Designing a nanobody against L-dopachrome isomerase

The target is L-dopachrome isomerase from Gigasporaceae, or possibly one domain of it: MPSVEVKTNVKVPDKITFLQALTDKGAEILNKPKEYMQIILEDEVAMTFAGTSDPTFCVNIFSRNSFSNLSKNTEMSQEFSKFIEEKLCIPPNRGYFFLKDPGEHRCGWNNKTFP

The starting binder is a nanobody: QVQLQESGGGLVQAGGSLRLSCAASGGTSSIDAVGWFRQAPGKEREFVAASLWNGRFTYYADSVRGRFTISRDNAKNTVYLEMNSLKPEDTAVYYCAAKDIPSDDFDDPRYYDFWGQGTQVTVSS

The predicted pose of the binder on its target:
Amino acid sequence: MPSVEVKTNVKVPDKITFLQALTDKGAEILNKPKEYMQIILEDEVAMTFAGTSDPTFCVNIFSRNSFSNLSKNTEMSQEFSKFIEEKLCIPPNRGYFFLKDPGEHRCGWNNKTFP
Amino acid sequence: QVQLQESGGGLVQAGGSLRLSCAASGGTSSIDAVGWFRQAPGKEREFVAASLWNGRFTYYADSVRGRFTISRDNAKNTVYLEMNSLKPEDTAVYYCAAKDIPSDDFDDPRYYDFWGQGTQVTVSS
């Protein structure tokens, strides 16, 4: 059930390669099967960060029971930052990662919710 | 409906090895993952290990990591639990269970709707 949404104001020329790479890396970082991963990319979005339209990102990371250990959260943020910097050439200080646990019965799939 | 049958339990000396099998039948195309759980007398059922049905992801309880290995024979609809370096505290009835939802909580028995009847593992000192 993990879902990773990336919004950025830069252009991603090969979107499918980006989606596949983030599927693999996101599954690795979150320690989840890549079969459960959803990746969403919105590129060329109108965005500012710290008052400028220089390259920036916003990443929402939804994953159940993944974010209770605060030191591991920092490590995950660093790993996702490394991926964004490598793939988009955006420095880690130019965007936010939001680590979101939807909680019990807050993620729907196949006409039901996950307990 | 998925049906599960465990086998391979028995009596073994401490430090020894056993391999448990979980044979699945009936509706196996709907299986997302198989997990192993165990229950010792007077104790709550505890998680041991789980694998996606395709075998590409495994997850282990800390108490068995490095000693136990979960695997699947793709041709036989069978999941195995290889148990090495067995300890007396591994003594329990071992259950396999299957889930049909892609939930992230592999160690939560609430996600497993299909259960075998169990096989006894006894580790003597």

Residues are numbered sequentially along each chain, not by an antibody scheme. All structures and binding effects here are computed rather than measured, and may be mistaken.

The site on the target combines helical Glu35 and Tyr36 with several loops. Pro33, Trp109, Phe114 and Pro115 offer nonpolar surface, while Lys32 and Arg64 supply positive charge. The binder's CDR2 loop lies along the target stretch from Asn31 to Tyr36, and its CDR3 reaches across to target Met1, Arg64 and the C-terminal residues. Each variant is made from the running best, initially the starting design, and compared with it.

When it comes to Arg110→Tyr in CDR3, predicted binding gets worse. The arginine forms a salt bridge with target Glu104, although it also sits near the like charge of target Arg64. Tyrosine gives up both and rests against target Pro115. The salt bridge appears to be worth more than the new contact and the relief from repulsion, and Arg110 stays.

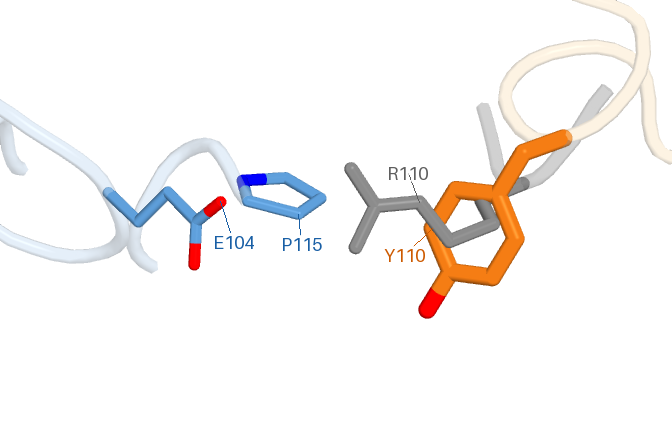
Arg110→Tyr beside target Glu104 and Pro115, with the old side chain gray, the new one orange and target residues blue. Only one of the repeated predictions is pictured each time, with dashes for its possible hydrogen bonds; a bond that most other predictions lack is treated as absent in the text.

What Lys99→Ile and Ser103→Phe in CDR3 do together is boost predicted binding. Ser103 only grazes the target, whereas phenylalanine lies against target Met1, Arg64 and Phe114. Ile99 makes no lasting contact, and target Tyr36 loses its hydrogen bonds to binder Lys99 and Asp32 while gaining contact with binder Asp104. Burial of the new ring plausibly outweighs those losses, though neither substitution is tested alone. Both enter the running best.

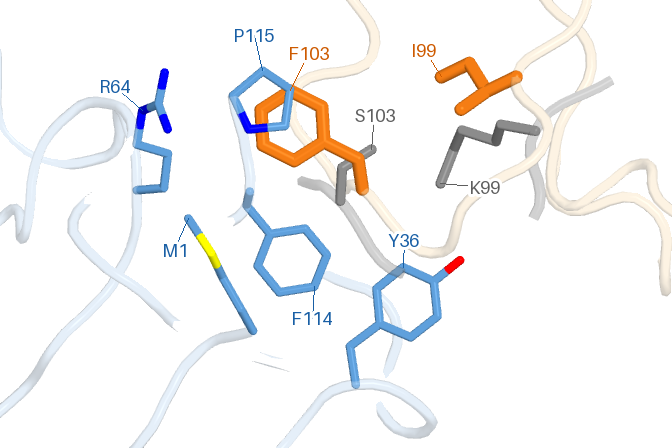
Ser103→Phe and Lys99→Ile with target Met1, Tyr36, Arg64, Phe114 and Pro115.

Introduced into the running best, Tyr59→His in CDR2 and Asp104→Glu in CDR3 produce a large predicted loss in binding. Tyr59 touches target Asn31. Binder Asp104 hydrogen-bonds to the backbone of target Met1 and holds target Lys32 through both a salt bridge and a backbone hydrogen bond. The variant cannot be placed reliably on the target, so its contacts are unknown, and it is dropped.

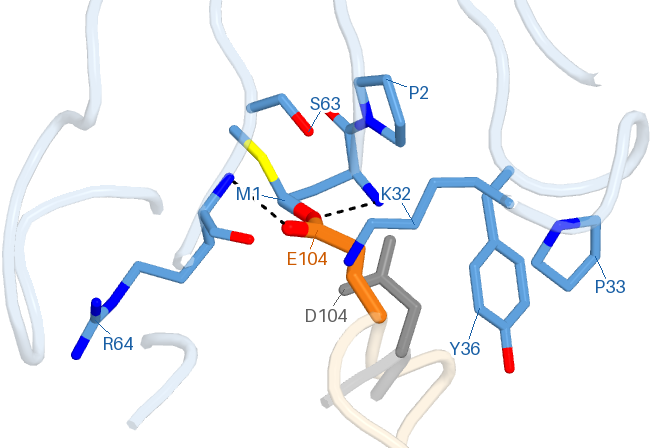
Asp104→Glu among target residues including Met1, Lys32, Tyr36 and Arg64.

Introducing Phe106→Trp in CDR3 is expected to lower binding sharply. Phenylalanine sits against target Pro33, and tryptophan keeps that contact while reaching target Tyr36. Binder Asp32 regains its hydrogen bond to that tyrosine, but binder Asp104 loses its backbone bond to target Lys32. The larger ring may displace the loop, so an added contact need not be a gain.

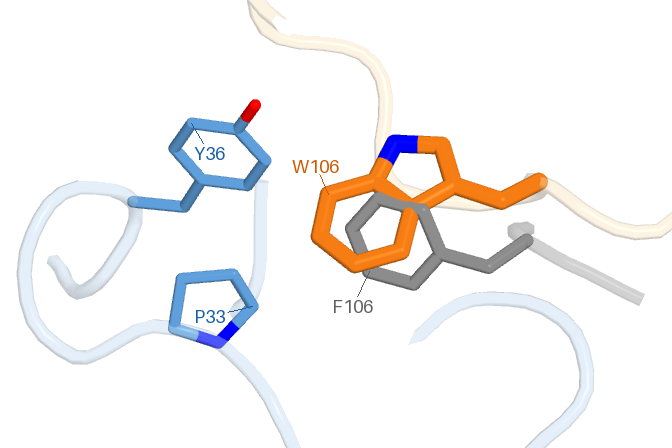
Phe106→Trp beside target Pro33 and Tyr36.

Upon Leu52→Gly in CDR2, the complex is predicted to form far less readily. Leucine covers target Pro33 and Tyr36, and with glycine no dependable bound arrangement emerges. Removing the side chain probably leaves a gap over these rings and loosens the loop.

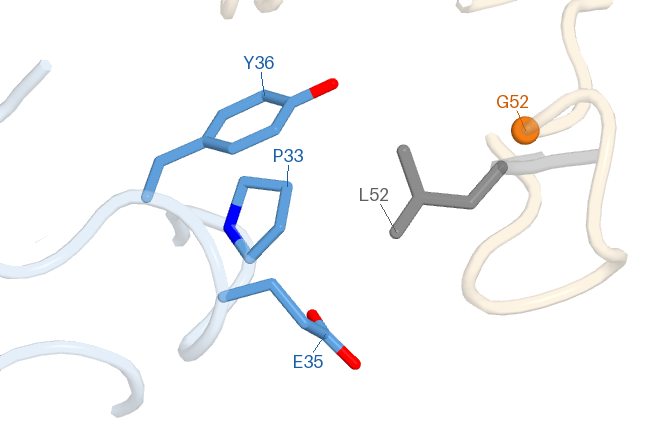
Leu52→Gly with target Pro33, Glu35 and Tyr36.

With Arg56→Leu in CDR2 and Phe106→Tyr in CDR3, modelled binding gets much worse. Arg56 only brushes target Glu35, while Phe106 rests on target Pro33. That makes position 106 the likelier cause, but the variant's placement is uncertain and this pair cannot separate the effects.

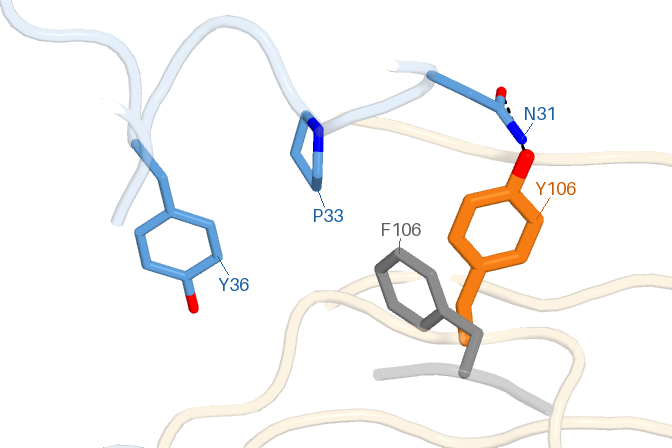
Phe106→Tyr near target Asn31, Pro33 and Tyr36.

What Phe103→Tyr and Phe106→Tyr do is greatly reduce predicted binding. Each adds a hydroxyl to a binder ring, the first lying against target Met1, Arg64 and Phe114, the second against target Pro33. Burying a hydroxyl without a partner is costly, though there is no trustworthy complex to show whether that happens here.

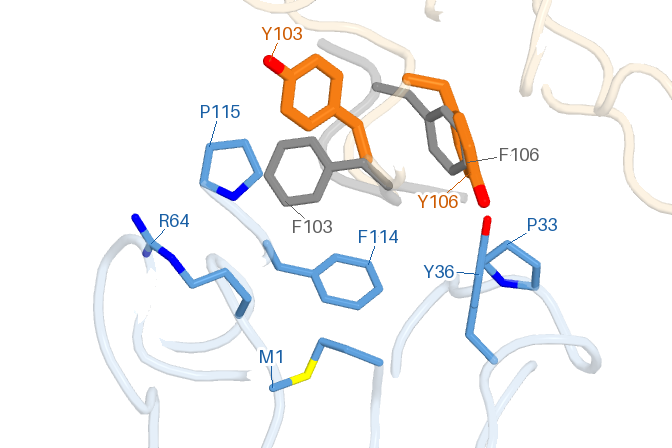
Phe103→Tyr and Phe106→Tyr with target Met1, Pro33, Tyr36, Arg64 and Phe114.

Placed in the running best, Pro102→Glu and Asp104→Tyr produce a steep loss in computed binding. Pro102 in CDR3 nestles among target Tyr36, Trp109 and Phe114. The pair brings a charge to that aromatic patch and removes the charge that pairs with target Lys32. Either could explain why the binder finds no clear position.

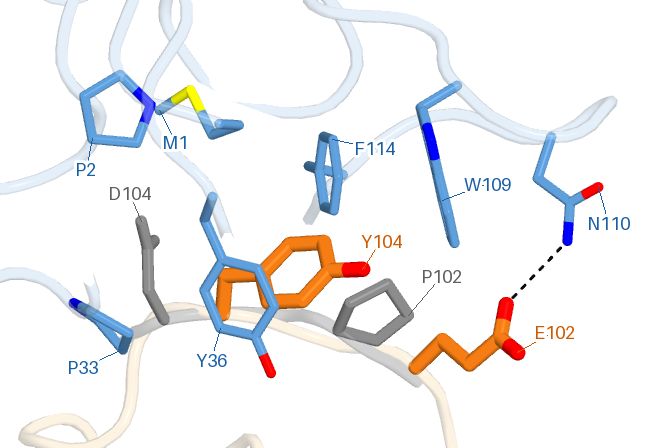
Asp104→Tyr and Pro102→Glu with target Met1, Tyr36, Trp109 and Phe114.

Introducing Asp104→Glu alone is predicted to lower binding greatly. The binder's glutamate keeps the salt bridge to target Lys32 and the hydrogen bond to target Met1. However, its backbone bond to that lysine disappears, as does the hydrogen bond from binder Tyr111 to target Arg64. Charge seems insufficient here, since an extra methylene apparently shifts the loop. This substitution could account for the earlier loss alongside Tyr59→His.

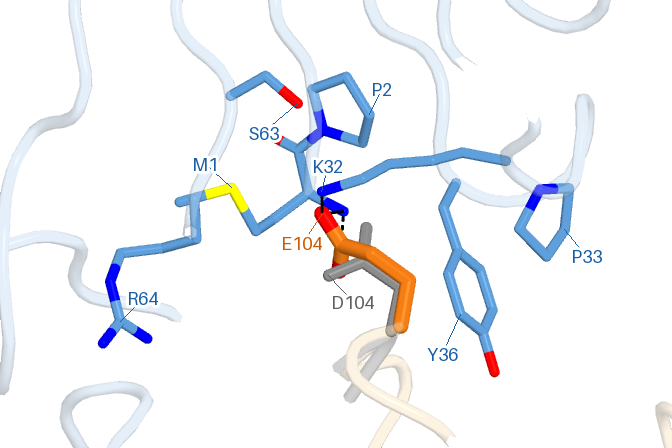
Asp104→Glu with target Met1, Lys32, Pro33, Tyr36 and Arg64.

Upon Phe106→Tyr alone, the modelled complex forms much less readily. The contact with target Pro33 gives way to an ill-defined binding arrangement. The hydroxyl by itself is thus enough to explain both earlier pairs containing it. Given the tryptophan result, the space probably fits phenylalanine closely.

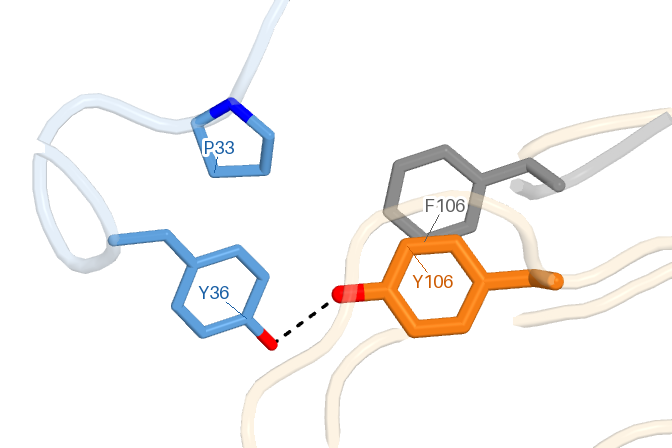
Phe106→Tyr beside target Pro33 and Tyr36.

When it comes to Phe106→Leu with Tyr111→Arg in CDR3, predicted binding gets far worse. Leucine removes the aromatic face over target Pro33. Tyr111 hydrogen-bonds to target Arg64 and leans on target Pro115, so arginine there may set like charges side by side. Both explanations remain inferences, as the new contacts cannot be established.

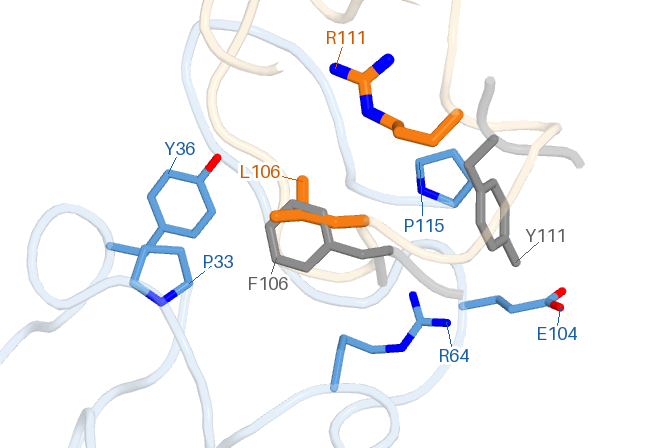
Tyr111→Arg and Phe106→Leu with target Pro33, Tyr36, Arg64, Glu104 and Pro115.

What Phe57→Ile in CDR2 and Pro102→Asn in CDR3 do is cut expected binding severely. Phe57 spans target Asn31, Lys32 and Pro33, and Pro102 meets the target's aromatic patch. The variant has no settled orientation, perhaps because both loops lose well-fitted surface at once.

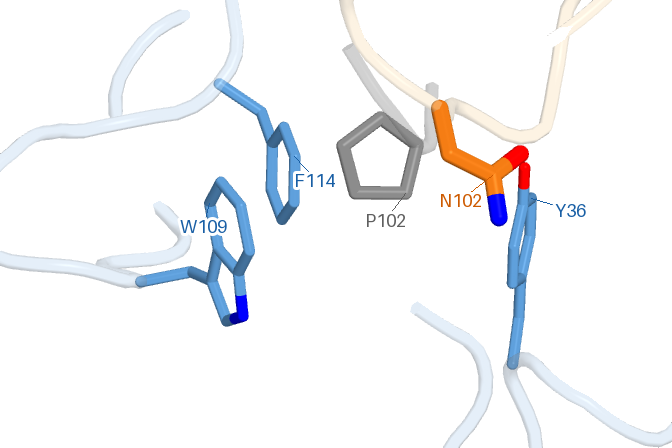
Pro102→Asn, laid onto the earlier design's pose, with target Tyr36, Trp109 and Phe114.

Introduced into the running best, Tyr59→Gln and Phe106→His produce a large drop in predicted binding. The original rings touch target Asn31 and Pro33 respectively, and their replacements cannot be located with any assurance. Histidine may be too small and polar for position 106, but its share of the loss is unknown.

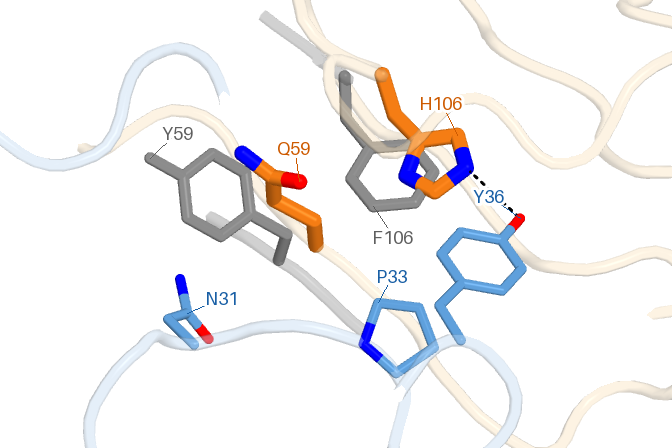
Phe106→His and Tyr59→Gln with target Asn31, Pro33 and Tyr36.

Introducing Pro102→Ala is expected to lower binding drastically. Alanine is still nonpolar, yet no convincing complex results. Proline probably both fills the space among target Tyr36, Trp109 and Phe114 and restrains the CDR3 backbone, a combination that glutamate and asparagine also lack. The running best still carries only Lys99→Ile and Ser103→Phe.

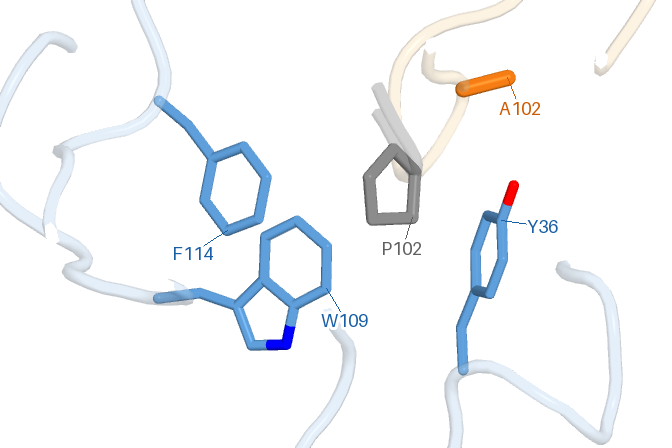
Pro102→Ala with target Tyr36, Trp109 and Phe114.

Upon Asp32→Asn in CDR1 and Leu52→Ile in CDR2, the complex is predicted to form more readily. Binder residue 32 loses its charge but only skims target Tyr36 before and after. Isoleucine keeps the contact with target Pro33 and touches target Glu35 in place of Tyr36. These small shifts do not clearly explain the gain or assign it to either substitution. Both are carried forward.

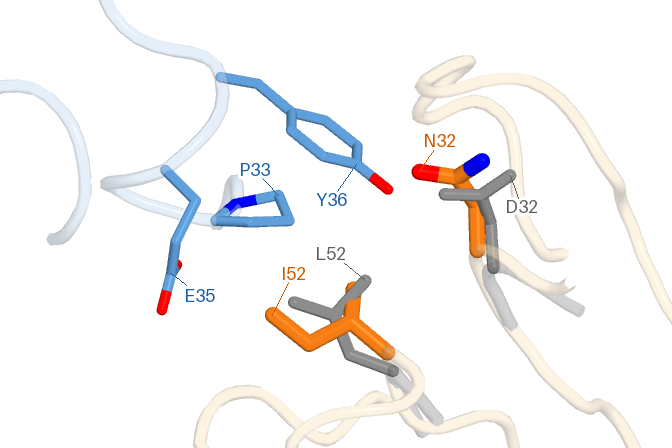
Leu52→Ile and Asp32→Asn with target Pro33, Glu35 and Tyr36.

With Phe57→Gln, computed binding gets much worse. Glutamine still reaches target Pro33 but leaves target Asn31 and Lys32, and binder Asn54 loses its hydrogen bond to target Glu35. A new contact between binder Phe106 and target Tyr36 does not compensate. The broad ring at 57 likely helps seat all of CDR2, and it stays.

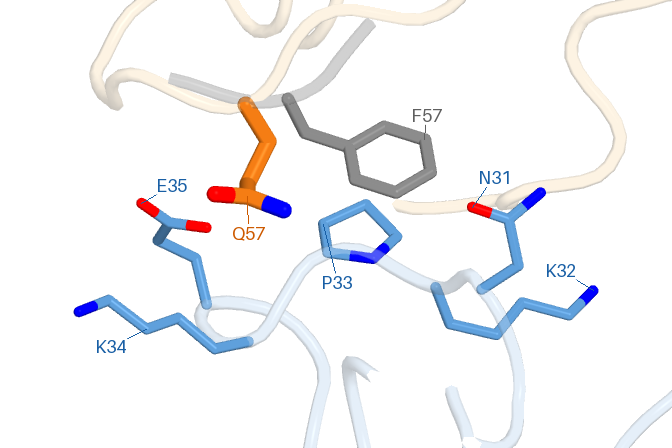
Phe57→Gln along the target stretch from Asn31 to Glu35.

What Asp105→Val in CDR3 does is boost predicted binding. In the running best, the aspartate hydrogen-bonds to target Asn65 but no longer makes the starting design's salt bridge to target Arg64. Valine fits against both residues. A compact nonpolar group is probably cheaper to bury here than an unpaired charge, and the substitution is kept.

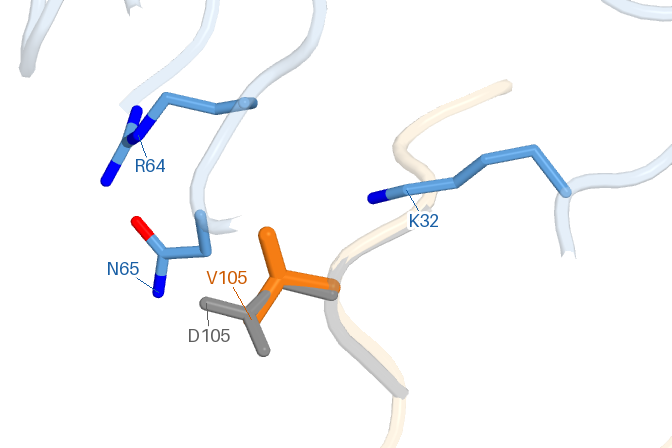
Asp105→Val with target Lys32, Arg64 and Asn65.

The best design overall carries Asp32→Asn, Leu52→Ile, Lys99→Ile, Ser103→Phe and Asp105→Val, and is predicted to bind far better than the start: QVQLQESGGGLVQAGGSLRLSCAASGGTSSINAVGWFRQAPGKEREFVAASIWNGRFTYYADSVRGRFTISRDNAKNTVYLEMNSLKPEDTAVYYCAAIDIPFDVFDDPRYYDFWGQGTQVTVSS

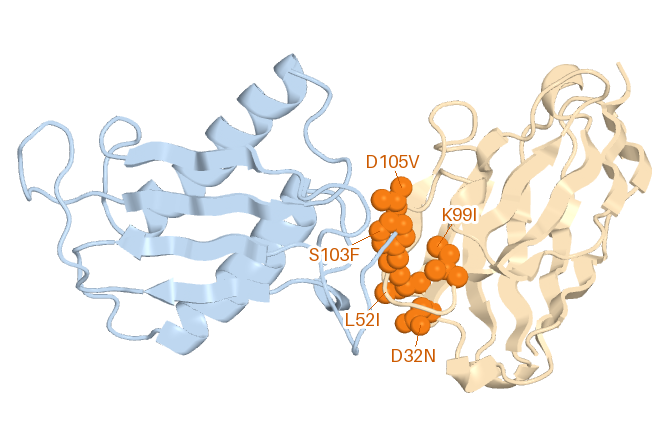
The final complex, with the target pale blue, the binder pale orange and side chains that differ from the start as orange spheres.

Against this target, the predictions favor a closely fitted, largely nonpolar CDR3 around a precise polar anchor. Binder Ile101 and Pro102 cover target Trp109 and Phe114, binder Phe103 lies against target Met1, Arg64, Phe114 and Pro115, and binder Val105 meets target Arg64 and Asn65. The anchor is the short, acidic Asp104, which holds target Met1 and Lys32, while binder Tyr111 adds a hydrogen bond to target Arg64. Around target Pro33, the predictions favor an aliphatic side chain at binder position 52 and phenylalanines at 57 and 106, with binder Asn54 bonding to target Glu35.

The single substitutions argue against lengthening the binder's Asp104, enlarging or hydroxylating Phe106, replacing Pro102 with alanine, stripping the side chain from position 52, swapping Phe57 for glutamine, or trading Arg110 for tyrosine. Even conservative changes can be costly at these contacts, and the predicted gains all come in variants that leave Phe57, Pro102, Asp104 and Phe106 in place.